Substitutions in a minibinder against a fungal C2 domain

The binder covered a patch of mostly beta-strand surface on a C2 domain-containing protein from Conidiobolus coronatus, where hydrophobic side chains lay among charged ones. Structures and outcomes alike were computed, so each change in binding is a prediction that was never measured.

Target sequence: MTKILVDVIAARNLKGEDGLLGKNDPYLQLKVGNMLTGQKHKTKTHKNVGSQVDFGESFEFDVHENDDLKVRLYDDDTIMDDKIGEAKIPLRGLFEHGQLQSWFPLGEGSKCNGEVLLNIHT

Starting binder sequence: NKKEKEEEKEAKEFYKAYLKYAKTREAKEEFAKYAFLNANALPDSSKFYDFYMSFFFEIIQILQ

Co-folded model of the target and the binder:
């Protein structure tokens, strides 16, 4: 078990419904582990966002080397939240290099619906 | 099987394209994006998951 810090910096190139950019209320959900032992965090919801949002939040996780960080960007809706996109990030590369910073594509299958800038470090 | 052979062909084409075209920072970033998306679209058990994900990490280390 190792503690890691995930800095959720920003998202960009966010696509709206029908591929057009509309108003979204995005938040990012982050998970490590399974349903029973899993850790979950989420950012604040940012109201009325176009294609770009700054988060500026950090979250701590206790992880094993072989864990994945799973992130999902949601559009916060009063009726039902819609998933904008998701990414699964293996943490093995982090433990090799000590730090990992990148724009991670948020996918819907092979389609890219935006990117999230994360800094993941020990 | 036919799907695995197609995935192998796509992986080889990706690698060839990277060697030929990924000369600038911007091009490398685009190849990293495609590698990550392709890896995430594959089952975790696919042997090409490791190929694409390793490629992604290798590129982002170069760009740091």
């Amino acid at each position: 078990m190792t503690k890691i810090l995930v800095d959720v910096i920003a998202a960009r190139n966010l696509k709206g419904e029908d591929g057009l950019l509309g108003k979204n209320d995005p938040y990012l959900q982050l998970k490590v582990g399974n349903m029973l032992t899993g850790q979950k965090h989420k950012t604040k919801t940012h109201k009325n966002v176009g294609s770009q949002v700054d988060f500026g939040e950090s979250f701590e996780f206790d992880v094993h080397e072989n864990d994945d960080l799973k992130v999902r960007l949601y559009d916060d809706d009063t009726i039902m939240d819609d998933k904008i996109g998701e990414a699964k990030i293996p943490l093995r590369g982090l433990f090799e290099h000590g730090q990992l910073q990148s724009w991670f594509p948020l996918g819907e299958g092979s389609k890219c619906n935006g990117e999230v800038l994360l800094n993941i470090h020990t | 099987n036919k799907k695995e052979k197609e995935e192998e062909k796509e992986a080889k084409e990706f690698y060839k394209a990277y060697l030929k075209y990924a000369k600038t920072r911007e091009a490398k970033e685009e190849f990293a994006k495609y590698a990550f998306l392709n890896a995430n679209a594959l089952p975790d058990s696919s042997k090409f998951y490791d190929f694409y994900m390793s490629f992604f990490f290798e590129i982002i280390q170069i760009l740091q």

The 64-residue minibinder met this surface with its second and third helices and the loop between them. Each candidate was made from, and compared with, the best design so far, called the parent.

The first candidate had lysine in place of Glu10, isoleucine in place of Lys12 and glutamine in place of Asn40. The first two positions, in helix 1, had no lasting target contact; Asn40, in helix 2, packed against the target's Lys88 and hydrogen-bonded to its backbone. The set was predicted to boost binding and became the parent. Gln40 kept the same interactions and the others stayed clear of the target, so contacts alone did not explain the gain.

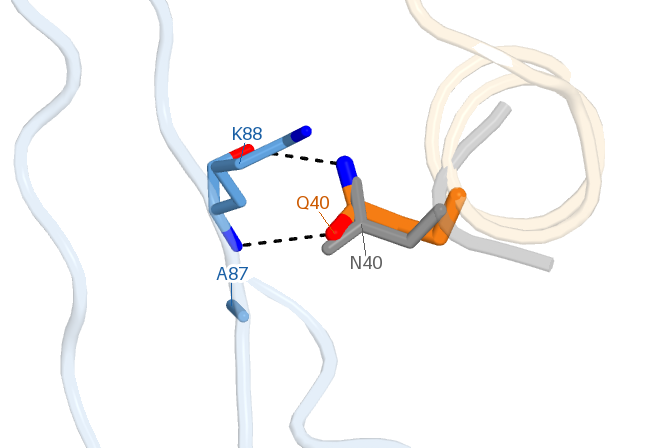
Glutamine in place of Asn40 near the target's Ala87 and Lys88, with the old side chain gray, the new one orange and target residues blue. Each close-up shows one of several predicted models, with close polar atoms joined by dashes; the discussion ignores those that don't recur across predictions.

Next came isoleucine in place of Tyr49, a helix 3 residue that only grazed the target's Lys88 and Pro90. This was computed to be unfavorable, and the parent stayed. Ile49 made no steady target contact. Perhaps the aromatic ring had supported the binder's own packing.

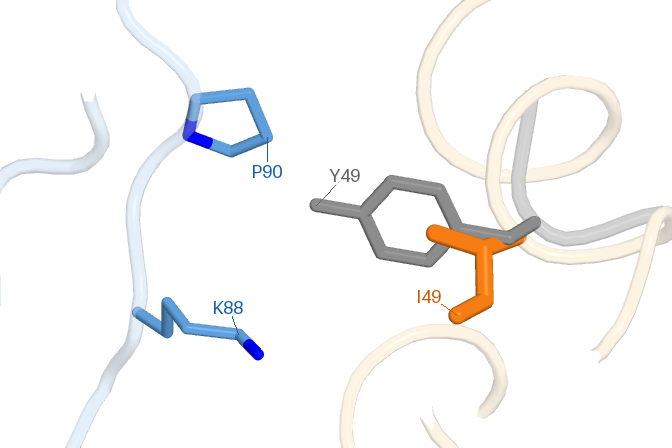
Isoleucine in place of Tyr49, with the target's Lys88 and Pro90.

Tryptophan in place of Phe57 enlarged a helix 3 ring that rested on the target's Pro90, Gly93 and Leu100. The substitution was predicted to diminish binding and was dropped. Trp57 kept Gly93 and Leu100 but lost Pro90, suggesting that the larger ring fitted less well.

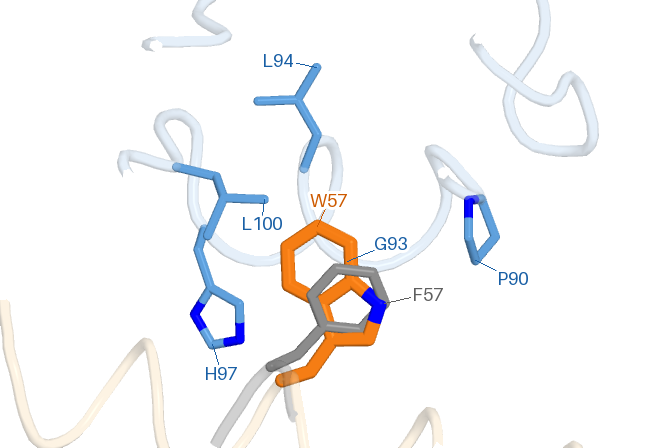
Tryptophan in place of Phe57, with the target's Pro90, Gly93 and Leu100.

Farther along helix 3, arginine was put in place of Gln61, which packed against the target's His97. The change was computed to be favorable, making this the new parent. Arg61 also lay against His97, while the binder's Leu37 gained packing on the target's Gly107 and Glu108 and a backbone-to-backbone hydrogen bond with Gly109. The benefit may have come from a reseating of the whole binder.

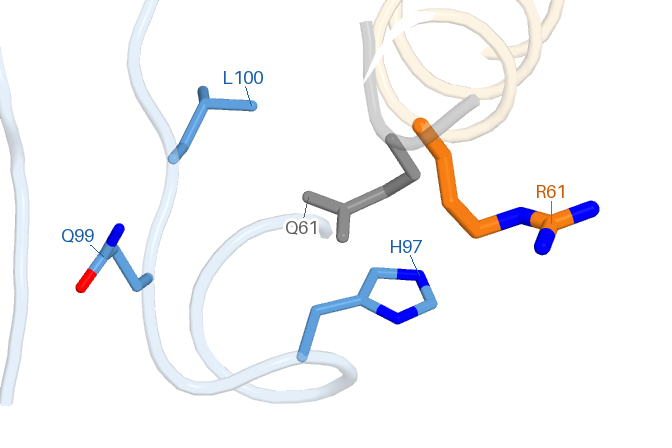
Arginine in place of Gln61, with the target's His97, Gln99 and Leu100.

One candidate combined tyrosine in place of Phe36, arginine in place of Gln40 and asparagine in place of Ala41, all in helix 2. Phe36 sat on the target's Ala87, Ile89, Phe104 and Pro105; Gln40 contacted Lys88 and, in this parent, Glu108; Ala41 brushed Glu108 and Gly109. Predicted binding was greatly diminished, and the set was discarded. No reliable bound arrangement emerged. A hydroxyl in a hydrophobic site or a positive charge beside Lys88 could have been responsible.

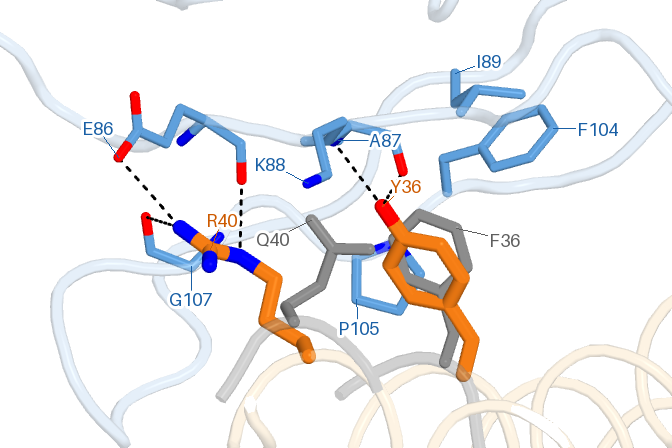
Tyrosine in place of Phe36 and arginine in place of Gln40, with the target's Lys88, Ile89, Phe104 and Pro105.

Another restored glutamate in place of Lys10, asparagine in place of Gln40 and glutamine in place of Arg61. Lys10 lay off the interface, Gln40 met the target's Lys88 and Glu108, and Arg61 met His97. The reversal was computed to be strongly unfavorable and was not kept. The Lys88 and His97 contacts survived, but Asn40 missed Glu108 and Leu37 lost its hold on the target's Gly107–Gly109 stretch. Evidently Ile12, the remaining difference from the start, could not sustain the gains alone.

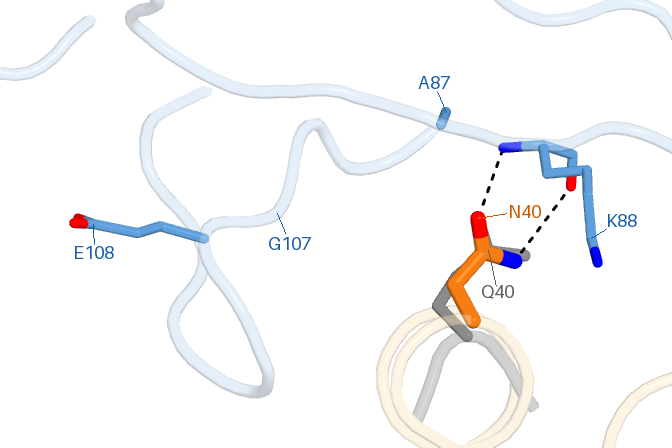
Asparagine in place of Gln40, with the target's Lys88, Gly107 and Glu108.

Threonine in place of Ile60 altered a helix 3 residue packed on the target's Leu100 and Ser102. It was predicted to diminish binding sharply, so the parent stood. Thr60 reached only Leu100, and Leu37 came away from Gly107–Gly109. The smaller, more polar side chain probably covered this strand surface poorly.

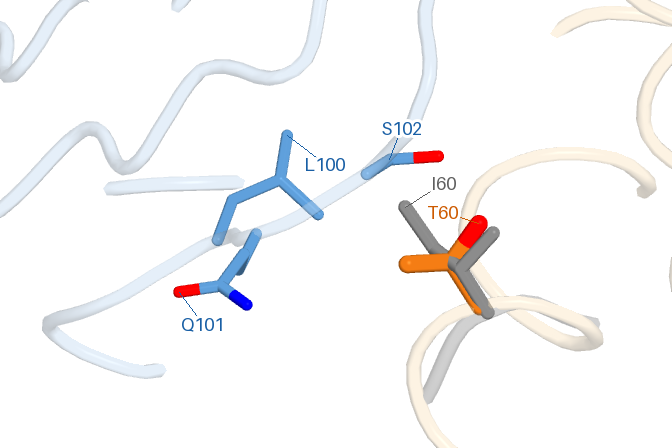
Threonine in place of Ile60, with the target's Leu100, Gln101 and Ser102.

Glycine in place of Tyr49 removed the side chain that skimmed the target's Lys88 and Pro90. The result was computed to be highly unfavorable and was set aside. Gly49 had no lasting target contact, and although the binder's Lys33 picked up the target's Cys112, Leu37 lost Gly107–Gly109. As with isoleucine, the ring's support may have been missed, and glycine also tends to weaken helices.

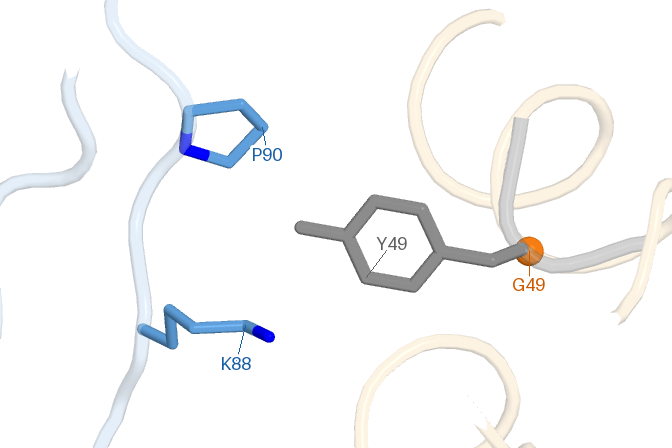
Glycine in place of Tyr49, with the target's Lys88 and Pro90.

Glutamine in place of Lys33 came with serine in place of both Gln40 and Asp44. Lys33, in helix 2, packed on the target's Pro105 and formed a salt bridge with Glu115. Gln40 met Lys88 and Glu108, while Asp44, in the loop, paired with Lys88 near the like-charged Asp68. Together they were predicted to diminish binding greatly and were rejected. Gln33 kept Pro105 and hydrogen-bonded to Glu115, but Ser40 lost contact, Ser44 hardly reached Lys88, and Leu37 left Gly107–Gly109. The missing charge pairs plausibly contributed.

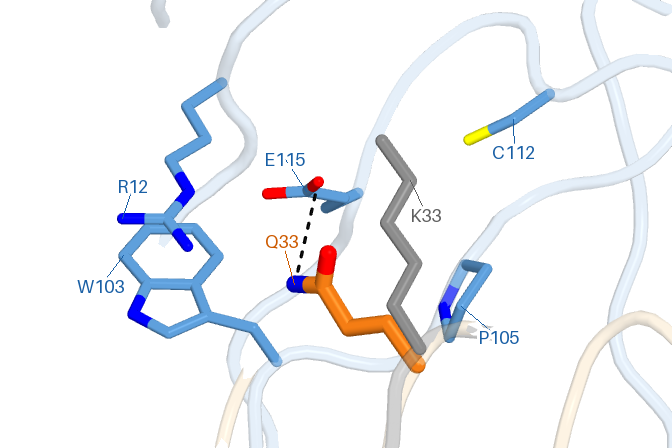
Glutamine in place of Lys33, with the target's Pro105, Cys112 and Glu115.

The next candidate carried leucine in place of Phe36, lysine in place of Leu37 and lysine in place of Arg61. Phe36 occupied the hydrophobic site around the target's Ile89 and Phe104, Leu37 lay on Pro105, Gly107–Gly109 and Cys112, and Arg61 touched His97. This was computed to be very unfavorable and went no further. The binder could not be placed with confidence, possibly because helix 2 had lost nonpolar surface.

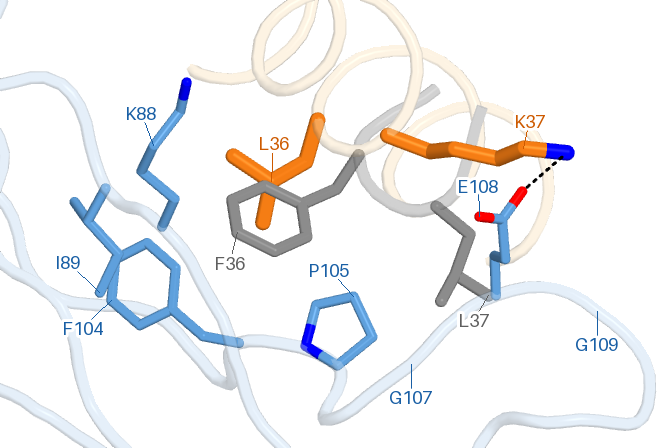
Lysine in place of Leu37 and leucine in place of Phe36, with the target's Ile89, Phe104, Pro105 and Gly109.

Toward the C-terminus, phenylalanine went in place of Met53, glutamate in place of Arg61 and methionine in place of Gln64. Met53 packed on the target's Pro90, Arg61 on His97, and Gln64 hydrogen-bonded to the backbone of Gln101. A large loss of binding was predicted, leaving the parent unchanged. Phe53 retained Pro90, Glu61 retained His97 and added a hydrogen bond to it, and Met64 traded the backbone bond for packing on Leu100. These modest differences did not account for so large a loss.

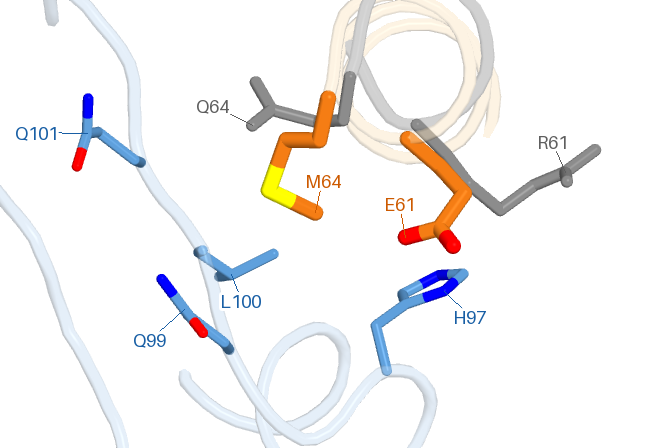
Methionine in place of Gln64 and glutamate in place of Arg61, with the target's His97, Leu100 and Gln101.

Tyrosine in place of Phe36 was then combined with alanine in place of Leu37 and asparagine in place of Arg61. The first two original residues shared the target's Pro105, and the third lay on His97. The combination was computed to be markedly unfavorable and was dropped. Its position on the target was uncertain; shorter side chains at 37 and 61 may have left gaps, though no cause was isolated.

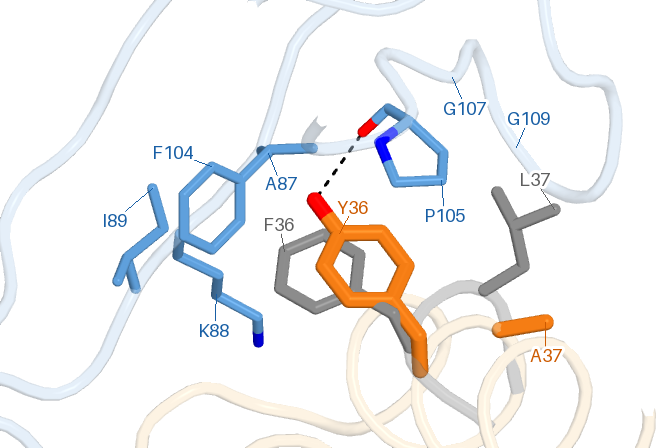
Tyrosine in place of Phe36 and alanine in place of Leu37, with the target's Ile89, Phe104 and Pro105.

Tryptophan in place of Lys33, proline in place of Phe36 and leucine in place of Asp44 changed the partners of the target's Glu115, hydrophobic site and Lys88, respectively. Binding was predicted to be severely diminished, and the parent remained. No dependable complex was modelled. These side chains could not form salt bridges, and proline probably disturbed helix 2.

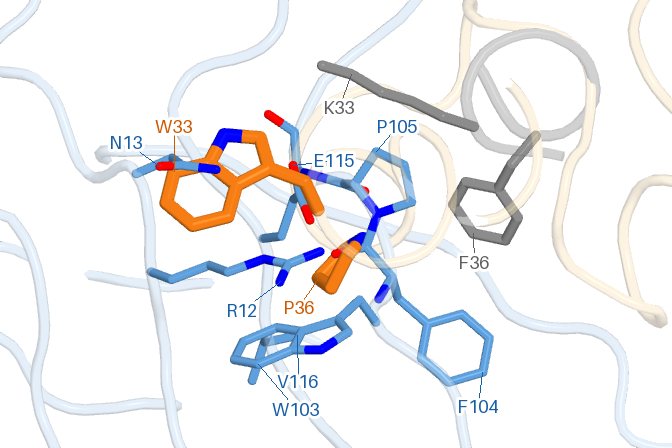
Tryptophan in place of Lys33 and proline in place of Phe36, overlaid on the parent's pose, with the target's Phe104, Pro105 and Glu115.

Asparagine in place of Gln40, the residue against the target's Lys88 and Glu108, was also tried alone. It was computed to be unfavorable and was not adopted. Asn40 kept the Lys88 interactions but missed Glu108, and Leu37 lost Gly107–Gly109. Glutamine's extra methylene probably helped it span Lys88 and Glu108.

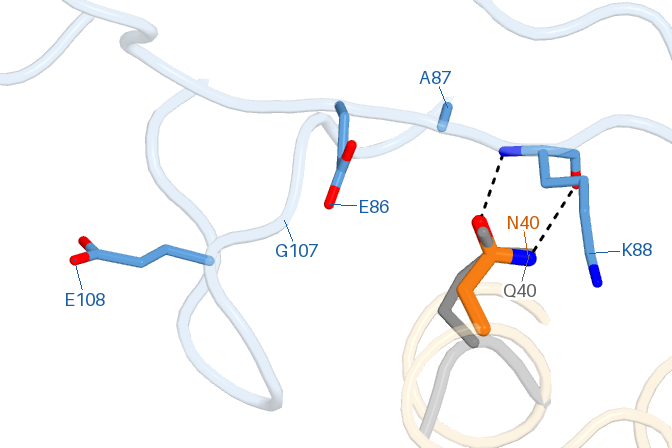
Asparagine in place of Gln40, with the target's Ala87, Lys88 and Glu108.

Asparagine in place of Tyr34 changed a helix 2 residue with no steady target contact. This was predicted to diminish binding, so tyrosine stayed. Asn34 made no contact either, yet Leu37 slipped from Gly107–Gly109, suggesting an indirect effect on how the helix sat.

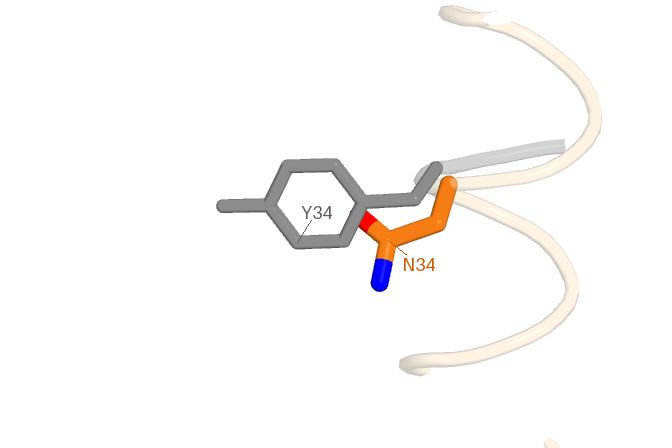
Asparagine in place of Tyr34, with no target residue near enough to draw.

Glutamate in place of Phe36, phenylalanine in place of Leu37 and histidine in place of Gln40 reworked the helix face covering the target's Lys88, Phe104, Pro105 and Gly107–Gly109. The set was computed to be strongly unfavorable and was discarded. No convincing binding mode was found. Burying a carboxylate in the hydrophobic site was one possible cause.

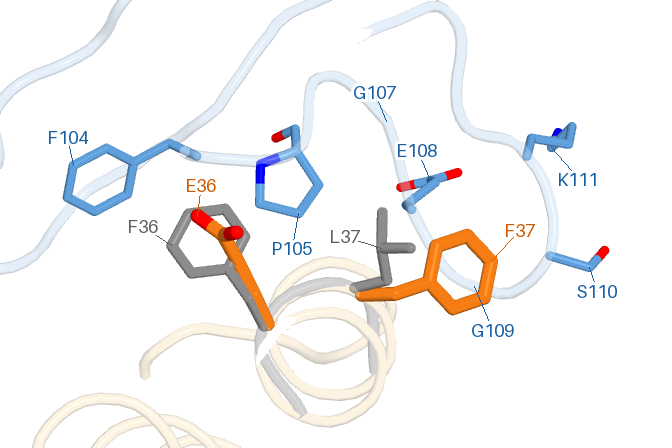
Phenylalanine in place of Leu37 and glutamate in place of Phe36, overlaid on the parent's pose, with the target's Phe104, Pro105 and Gly107–Gly109.

A further candidate had tyrosine in place of Leu37, lysine in place of Ala41 and isoleucine in place of Phe56. Leu37 lay along the target's Gly107–Gly109, Ala41 just reached that stretch, and Phe56, in helix 3, packed on Phe104. Predicted binding was heavily diminished, and the parent was retained. The placement was unreliable, perhaps reflecting crowding near Gly109 or lost aromatic packing.

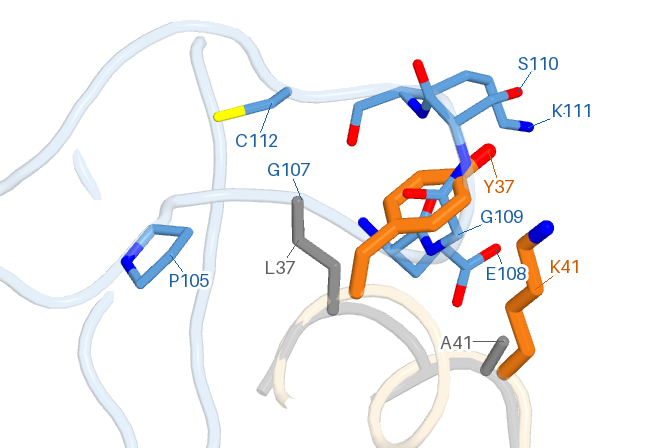
Tyrosine in place of Leu37 and lysine in place of Ala41, overlaid on the parent's pose, with the target's Gly107–Gly109 and Cys112.

Glutamate in place of Leu37 was joined by tyrosine in place of Gln40 and lysine in place of Tyr49. Leu37 and Gln40 both touched the target's Glu108, and Tyr49 skimmed Lys88 and Pro90. This was computed to be highly unfavorable and was not carried forward. No trustworthy arrangement resulted. Repulsion between Glu37 and the target's Glu108 may have played a part.

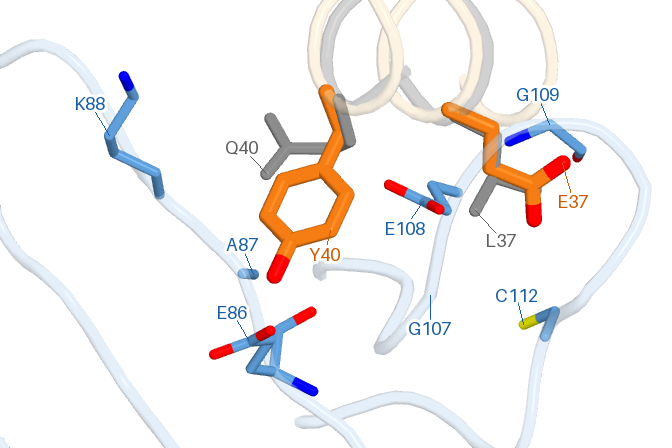
Tyrosine in place of Gln40 and glutamate in place of Leu37, overlaid on the parent's pose, with the target's Lys88, Glu108 and Gly109.

The best design overall was the fourth candidate, carrying Lys10, Ile12, Gln40 and Arg61. It was predicted to bind far better than the start, with a confidently modelled interface.

Final binder sequence: NKKEKEEEKKAIEFYKAYLKYAKTREAKEEFAKYAFLNAQALPDSSKFYDFYMSFFFEIIRILQ

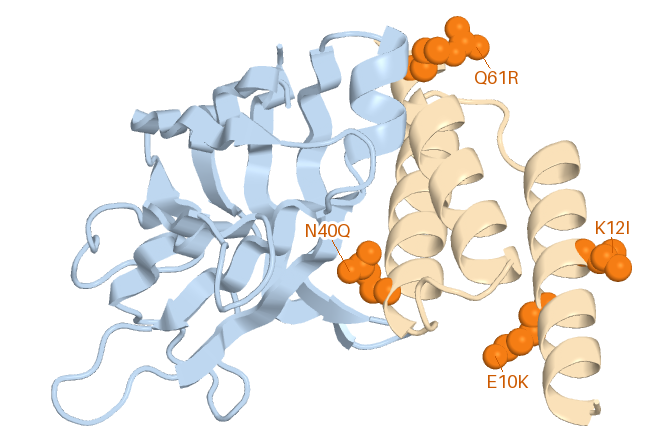
The final complex, with the target pale blue, the binder pale orange and side chains differing from the start as orange spheres.

Against this target, the predictions favored a well-fitted hydrophobic center: the binder's Phe36 on Ala87, Ile89, Phe104 and Pro105, Leu37 along Pro105, Gly107–Gly109 and Cys112, and Met53, Phe56, Phe57 and Ile60 across Pro90, Leu100, Ser102 and Phe104. Around it they favored glutamine at 40, reaching the target's Lys88 and Glu108, and arginine at 61 against His97. They also retained the binder's Lys33 and Asp44 in salt bridges with Glu115 and Lys88, and Gln64 bonded to the Gln101 backbone.

The predictions argued against tryptophan at 57, threonine at 60, asparagine at 40, and giving up Tyr34 or Tyr49 despite their scant target contact. Every candidate altering Phe36 or Leu37 lost a credible modelled complex, although these positions, like 33, 41, 44, 53, 56 and 64, were only ever changed together with others.